# Mutating a nanobody against a TACK group polymerase nucleotidyl transferase domain-containing protein

Target sequence: MSFPREDLAIEIQTWKLRELLKWRDYLEILVEAVKTVFGEGAEVYVFGSAVEGKLTVDSDVDIAIVLEGPPRAFWEKSRLLSRLWKVMEEKGVPWWYPFEIDLLTKEELSLLEGAKLVRVL

Starting nanobody, numbered sequentially along the chain: QVQLVESGGGLVQAGDSLRVSCAGSGFDFRRALLGWFRQAPGKEREFVASIFGRSVTNYADSVRGRFTISRDNAESMMYLQMNSLKPEDTAVYYCAAVEDFDDLDPEEEGYDYWGQGTQVTVSS

Co-folded model of the target and the binder:
């Protein structure tokens, strides 16, 4: 027995939304990975549609990680973000999970003015 | 199968703007370090810009302030907005991607995947 194509597409979209709605569970893993990669001084904020209760199947979960000290060089930020994802995946975050992560200084955090920010670390 | 496909090249006048695009598929676009390179006739291919994540960017000195790299992970697209174009910007523009870049200098040609290029010609 085969599914009609429209039924399969609906089933896939339903599954994607279900995984997206688990974002708080995956966020707990992200927070632990941040501690592993960045140490105790990092702050973590969630913003965007997840905290506004407006998630759709195409939504991202927007994350700002605020680091102490001066702005970091491009290559350092890139390696830190890559390492963060490796640690998250080892701890069970799906590789395709739509976290969108910015590494910011406290000054750069002000660029999110107008956004609802929820601090989680 | 990994694919990178550039588009949006063309012939423009000095001082004009142009936006080139790169469509990516077959790899984890969100986790990739993405870059633009260019090659003028008779010259070696050179770094133009790179981006990791949403906003971690780097530019060659020759284009800093004129070019802007960006990406749209939902559409698996990377863009290069080129303003104040000069005849010296005439080249084939290539997009490139790499997923494991712990040892890669983003200004070097150690990227794993490359597009076929799009021609940008800037007349004086």

All structures and binding effects described here are computed, not measured.

## Step 1: F101Y

Binder F101, in CDR3, packs against S78 and S82 on a target helix. The predicted outcome of F101Y is a loss of binding relative to the parent sequence, meaning the best design so far. The variant has no reliable pose. Tyrosine adds only a hydroxyl group, which may lack room or a hydrogen-bonding partner here. F101 stays.

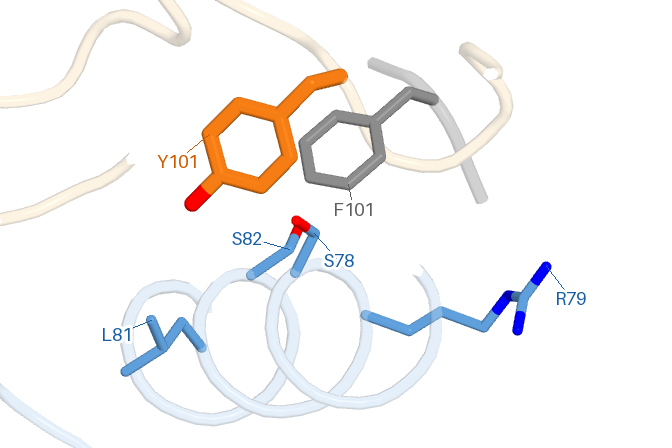
F101Y beside target S78, R79, L81 and S82, with the old side chain gray, the new one orange and target residues blue. These views use one predicted model apiece and draw its polar contacts as dashes; the description keeps to bonds found in a majority of the models.

## Step 2: N58F

Binder N58, in CDR2, rests against target F74. Benchmarked against the parent sequence, the N58F variant ranks far lower for predicted binding, and its position on the target is uncertain. Two aromatic rings can pack well together, but this site may favor a smaller, polar side chain. The mutation is dropped.

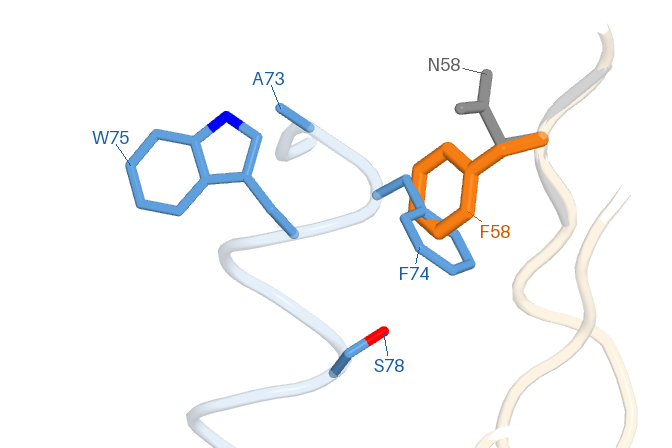
N58F overlaid on the parent's pose, near target A73, F74, W75 and S78.

## Step 3: R30I + V56F + D102I

In CDR1, binder R30 packs on target W96 and hydrogen-bonds to its backbone. Binder V56, in CDR2, touches target F74 and K77. Binder D102, in CDR3, forms a salt bridge with target K86 and a backbone hydrogen bond to target R79.

Evaluated together, R30I + V56F + D102I hurt predicted binding. No dependable pose emerges. Isoleucine cannot reproduce the polar bonds of either charged side chain, and phenylalanine adds bulk, but these effects cannot be separated. None of the mutations is kept.

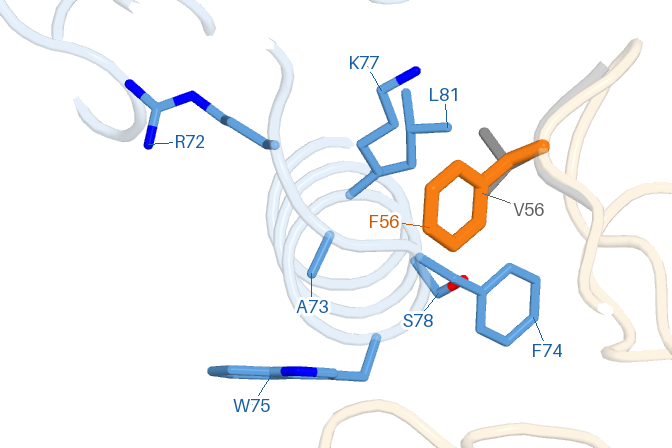
V56F overlaid on the parent's pose, near target F74, K77, S78 and L81.

## Step 4: F52S

Binder F52, in CDR2, lies across S78, L81 and S82 of the target helix. Judged against the parent sequence, the F52S variant's predicted hold on the target is far looser. The model cannot place it with confidence. Serine is probably too short to cover this stretch of helix, and F52 is retained.

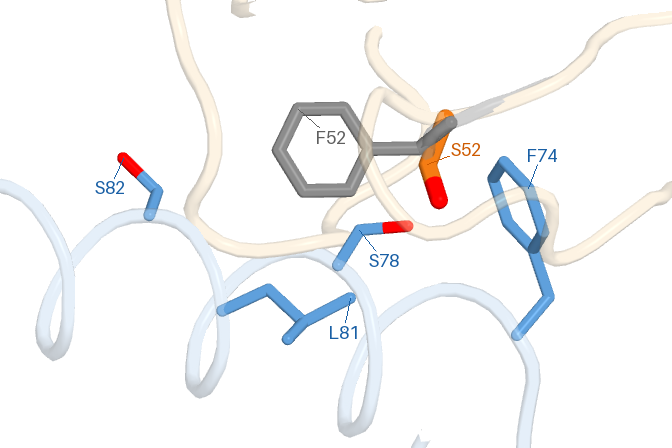
F52S overlaid on the parent's pose, near target F74, S78, L81 and S82.

## Step 5: R30Y + F52V

Binder R30 contacts target W96, while binder F52 covers target S78, L81 and S82. Introducing R30Y + F52V sharply lowers predicted affinity and leaves the pose unresolved. Valine, like serine, may be too short at position 52, and tyrosine lacks arginine's charge and flexibility. Either or both could be responsible, and the pair is discarded.

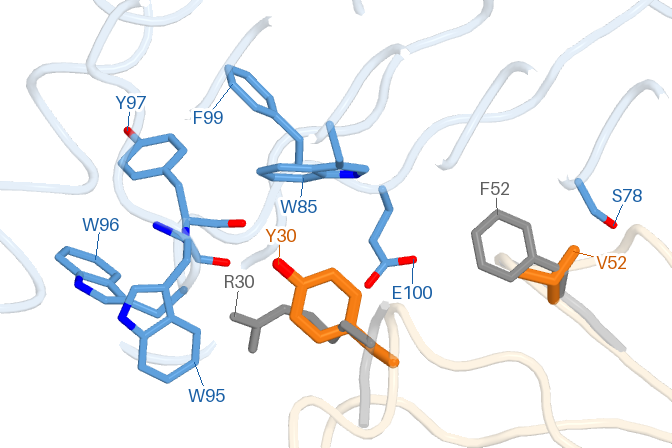
R30Y + F52V overlaid on the parent's pose, near target S78, W85, W95, W96 and E100.

## Step 6: R31W

Binder R31, in CDR1, packs on target W85 and hydrogen-bonds to the backbone of target W95. For R31W, the prediction is a severe impairment, with no trustworthy pose. A broad, rigid indole may not fit beside the target's own tryptophans. The parent sequence is unchanged.

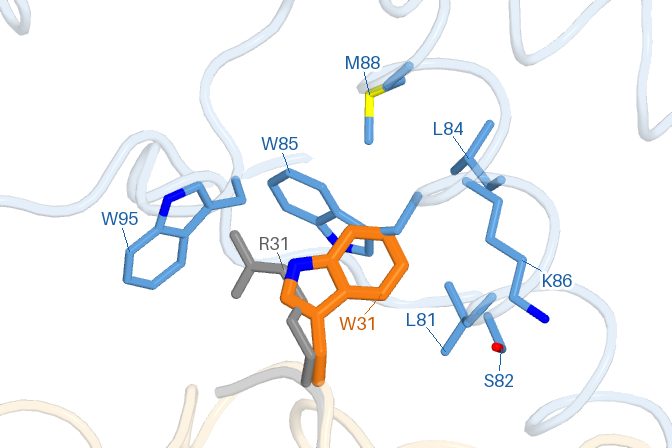
R31W overlaid on the parent's pose, near target L81, W85, K86 and W95.

## Step 7: D28S + T57V

Binder D28, in CDR1, packs against target W95, and binder T57, in CDR2, only grazes target F74. The predicted outcome of D28S + T57V is a gain in binding, and this variant becomes the parent sequence.

Both new residues keep their predecessors' contacts. Elsewhere, binder R30 gains a salt bridge with target D60, binder R31 loses its hydrogen bond to target W95, and binder P106 leaves target F74. Removing a negative charge may help CDR1 settle near acidic target residues, although neither mutation can be credited alone.

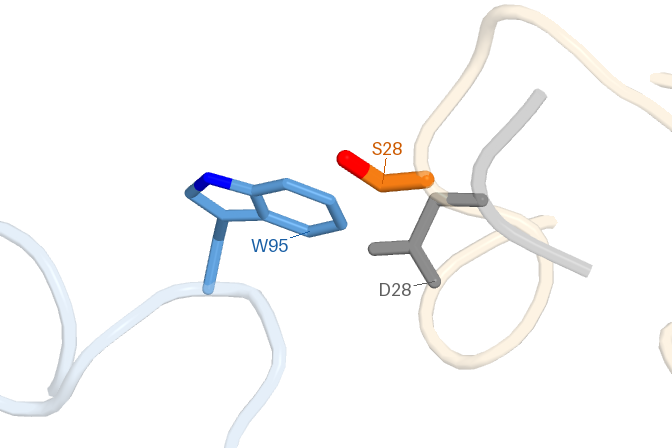
D28S beside target W95.

## Step 8: R30Q

Binder R30 now forms salt bridges with target D60 and E100 and packs on target P98. Compared with the parent sequence, R30Q ranks far lower for predicted binding. Its contacts cannot be assigned reliably. Glutamine can donate hydrogen bonds but is shorter and neutral, which suggests that arginine's charge and reach matter here. R30 stays.

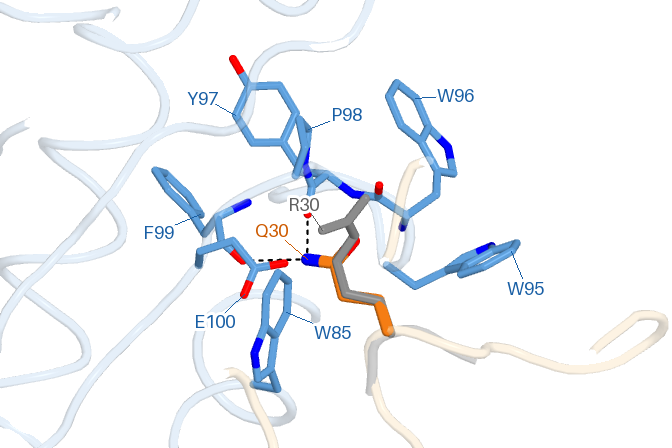
R30Q among target W95, W96, Y97, P98 and E100.

## Step 9: R31N + D100E + D102P

Binder R31 currently packs on target W85 and W95 and pairs with target E89. In CDR3, binder D100 forms a salt bridge with target K86, while binder D102 has no persistent contact.

When evaluated, R31N + D100E + D102P greatly hurts predicted binding and gives no convincing pose. Proline may distort CDR3, the longer glutamate may misalign a salt bridge, or asparagine may pack poorly against target W85. The cause is not isolated, and all three are rejected.

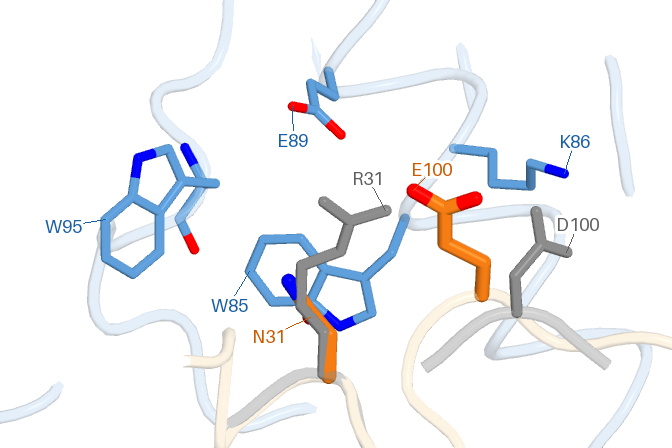
R31N + D100E overlaid on the parent's pose, near target W85, K86, E89 and W95.

## Step 10: R31T

Binder R31 again starts in contact with target W85, W95 and E89. Judged against the parent sequence, the R31T variant's predicted hold is firmer, so the mutation is carried forward.

Threonine keeps only the packing on target W85. However, binder R30 regains its hydrogen bond to the target W96 backbone and packs on target Y97, while binder L33 reaches target W75. A compact side chain may let CDR1 seat more closely, outweighing the lost salt bridge. This reading also fits the poor prediction for bulky tryptophan.

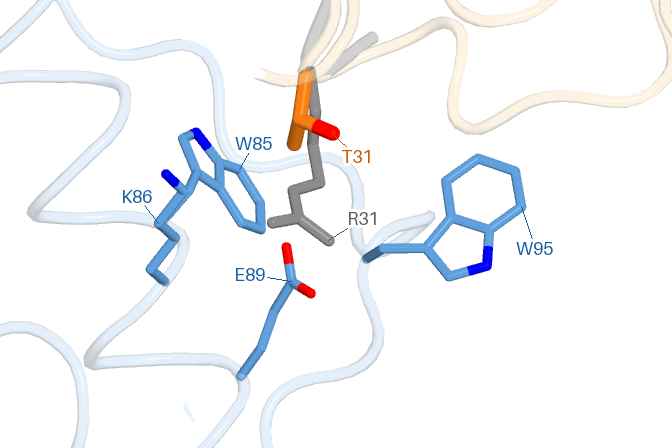
R31T beside target W85, K86, E89 and W95.

## Step 11: S28R + F52Q + D102E

Binder S28 touches target W95, binder F52 covers target S78, L81 and S82, and binder D102 now pairs with target K86. Introducing S28R + F52Q + D102E raises predicted affinity, and all three enter the parent sequence.

R28 keeps the packing on target W95 and adds a salt bridge to target E89, the former partner of binder R31. Q52 still packs on target S78 and L81, though not S82. Binder E102 packs on target R83 and forms salt bridges with both R83 and K86. Binder R30 also packs on target W96 again.

Better charge pairing is a plausible explanation, but the individual contributions are unknown. Glutamine is at least tolerated at position 52, perhaps because it reaches farther than serine or valine.

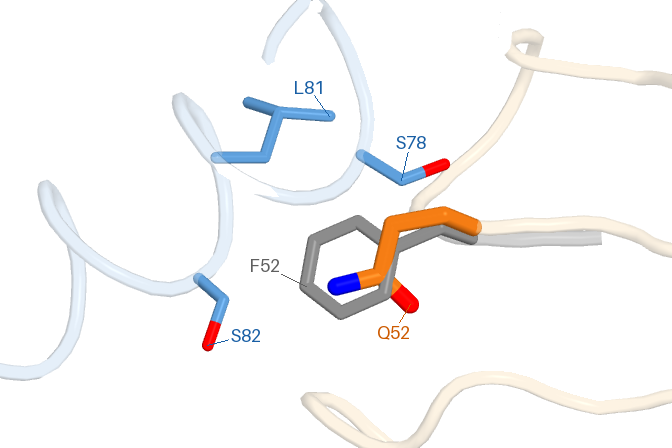
F52Q beside target S78, L81 and S82.

## Step 12: Q52R + Y111N

Binder Q52 packs on target S78 and L81, whereas binder Y111, in CDR3, makes no lasting target contact. The prediction for Q52R + Y111N is a major impairment, and no pose is well supported. Arginine may be too long, or repelled by a helix that carries target K77, R79 and R83. Alternatively, losing the tyrosine may unsettle CDR3. Neither mutation is kept.

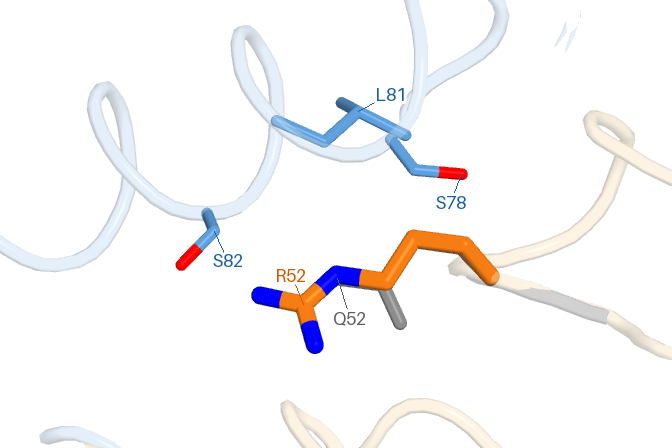
Q52R overlaid on the parent's pose, near target S78, L81 and S82.

## Step 13: S50E

Binder S50, in CDR2, packs against target F74. The predicted outcome of S50E is no real change in binding. E50 makes the same contact, and binder E102 gains a backbone hydrogen bond to target R79. The new carboxylate finds no charged partner on the target, which may explain why it offers no advantage. S50 remains.

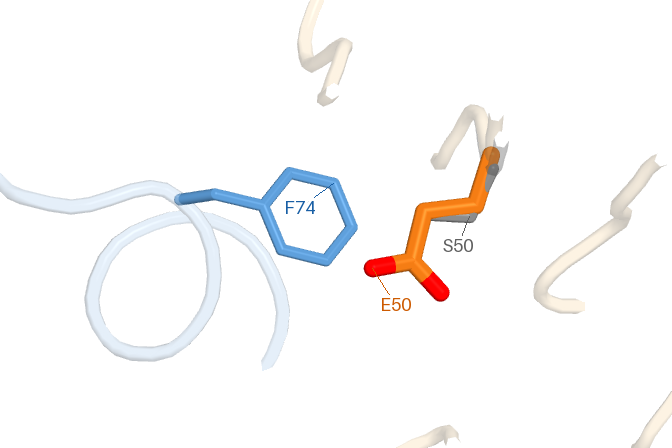
S50E beside target F74.

## Step 14: R30T

Binder R30 packs along target W96, Y97 and P98, hydrogen-bonds to the W96 backbone and pairs with target E100. Benchmarked against the parent sequence, R30T ranks far lower for predicted binding.

Threonine only brushes target W95 and W96, and binder L33 loses target W75. New contacts from binder E102 to target R79 and from binder P106 to target F74 do not compensate. As with glutamine, the likely problem is the loss of both length and positive charge. R30 is retained.

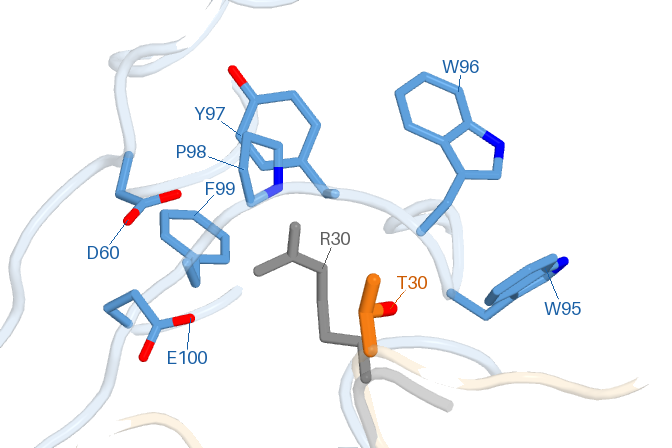
R30T near target D60, W95, W96, Y97, P98 and E100.

## Step 15: N58F

Binder N58 still rests on target F74, though the parent sequence has changed since step 2. Evaluated in this background, N58F hurts predicted binding, less severely than before. F58 packs on target F74, as does binder P106, but binder L33 loses target W75. The larger ring may shift the neighboring packing, although the contacts do not clearly explain the decline. N58 stays.

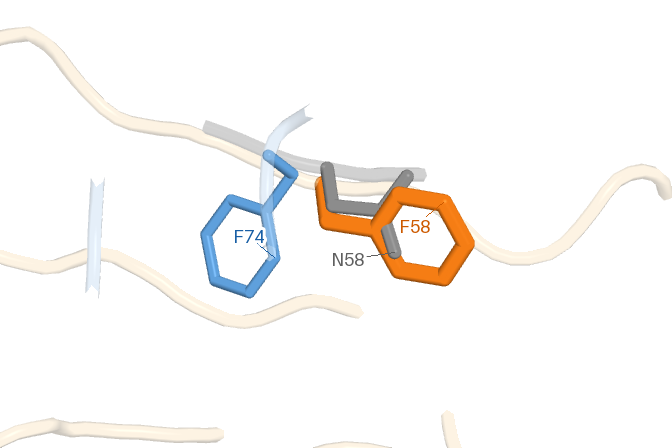
N58F beside target F74.

## What this target wants from a binder

The best design is the one from step 11, carrying D28R + R31T + F52Q + T57V + D102E relative to the start. It ranks far above the starting nanobody for predicted binding, and its interface is modelled with confidence.

Final sequence: QVQLVESGGGLVQAGDSLRVSCAGSGFRFRTALLGWFRQAPGKEREFVASIQGRSVVNYADSVRGRFTISRDNAESMMYLQMNSLKPEDTAVYYCAAVEDFEDLDPEEEGYDYWGQGTQVTVSS

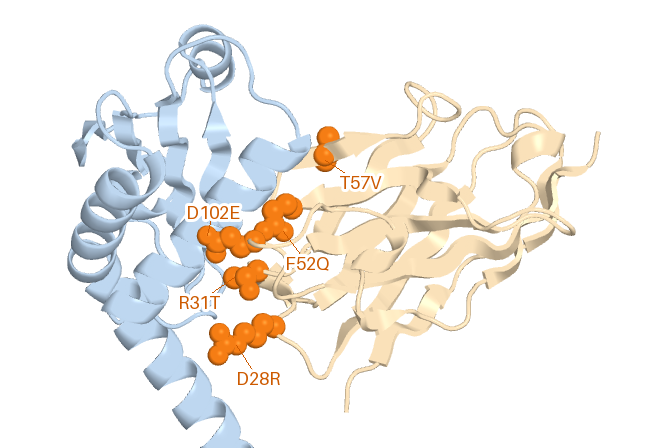
The final complex, with the target pale blue, the binder pale orange and side chains that differ from the start shown as orange spheres.

In CDR1, the predictions most clearly favor arginine at position 30, where it lies along the target's W96–P98 loop and pairs with target E100. Position 31 does best with a compact threonine against target W85. Arginine at 28, adopted as part of a group, suits target W95 and E89.

On the helical face, the favored design surrounds target F74 with binder L33, S50, V56 and N58. Position 52 appears to need enough length to cover target S78 and L81, as glutamine and phenylalanine do. Binder F101 packs on target S78 and S82, and the acidic CDR3 residues D100, E102 and D105 complement target R79, R83 and K86.

Binder R54 pairs with target D62 and D102, while binder S55 and framework N73 hydrogen-bond to target D102 and E100, respectively. These three positions are never mutated, so their importance is inferred from contacts alone.

The predictions disfavor replacing R30, shrinking position 52 to serine, and adding bulk through R31W, N58F or F101Y. Overall, they favor matched charges and side chains sized to their sites over extra aromatic surface.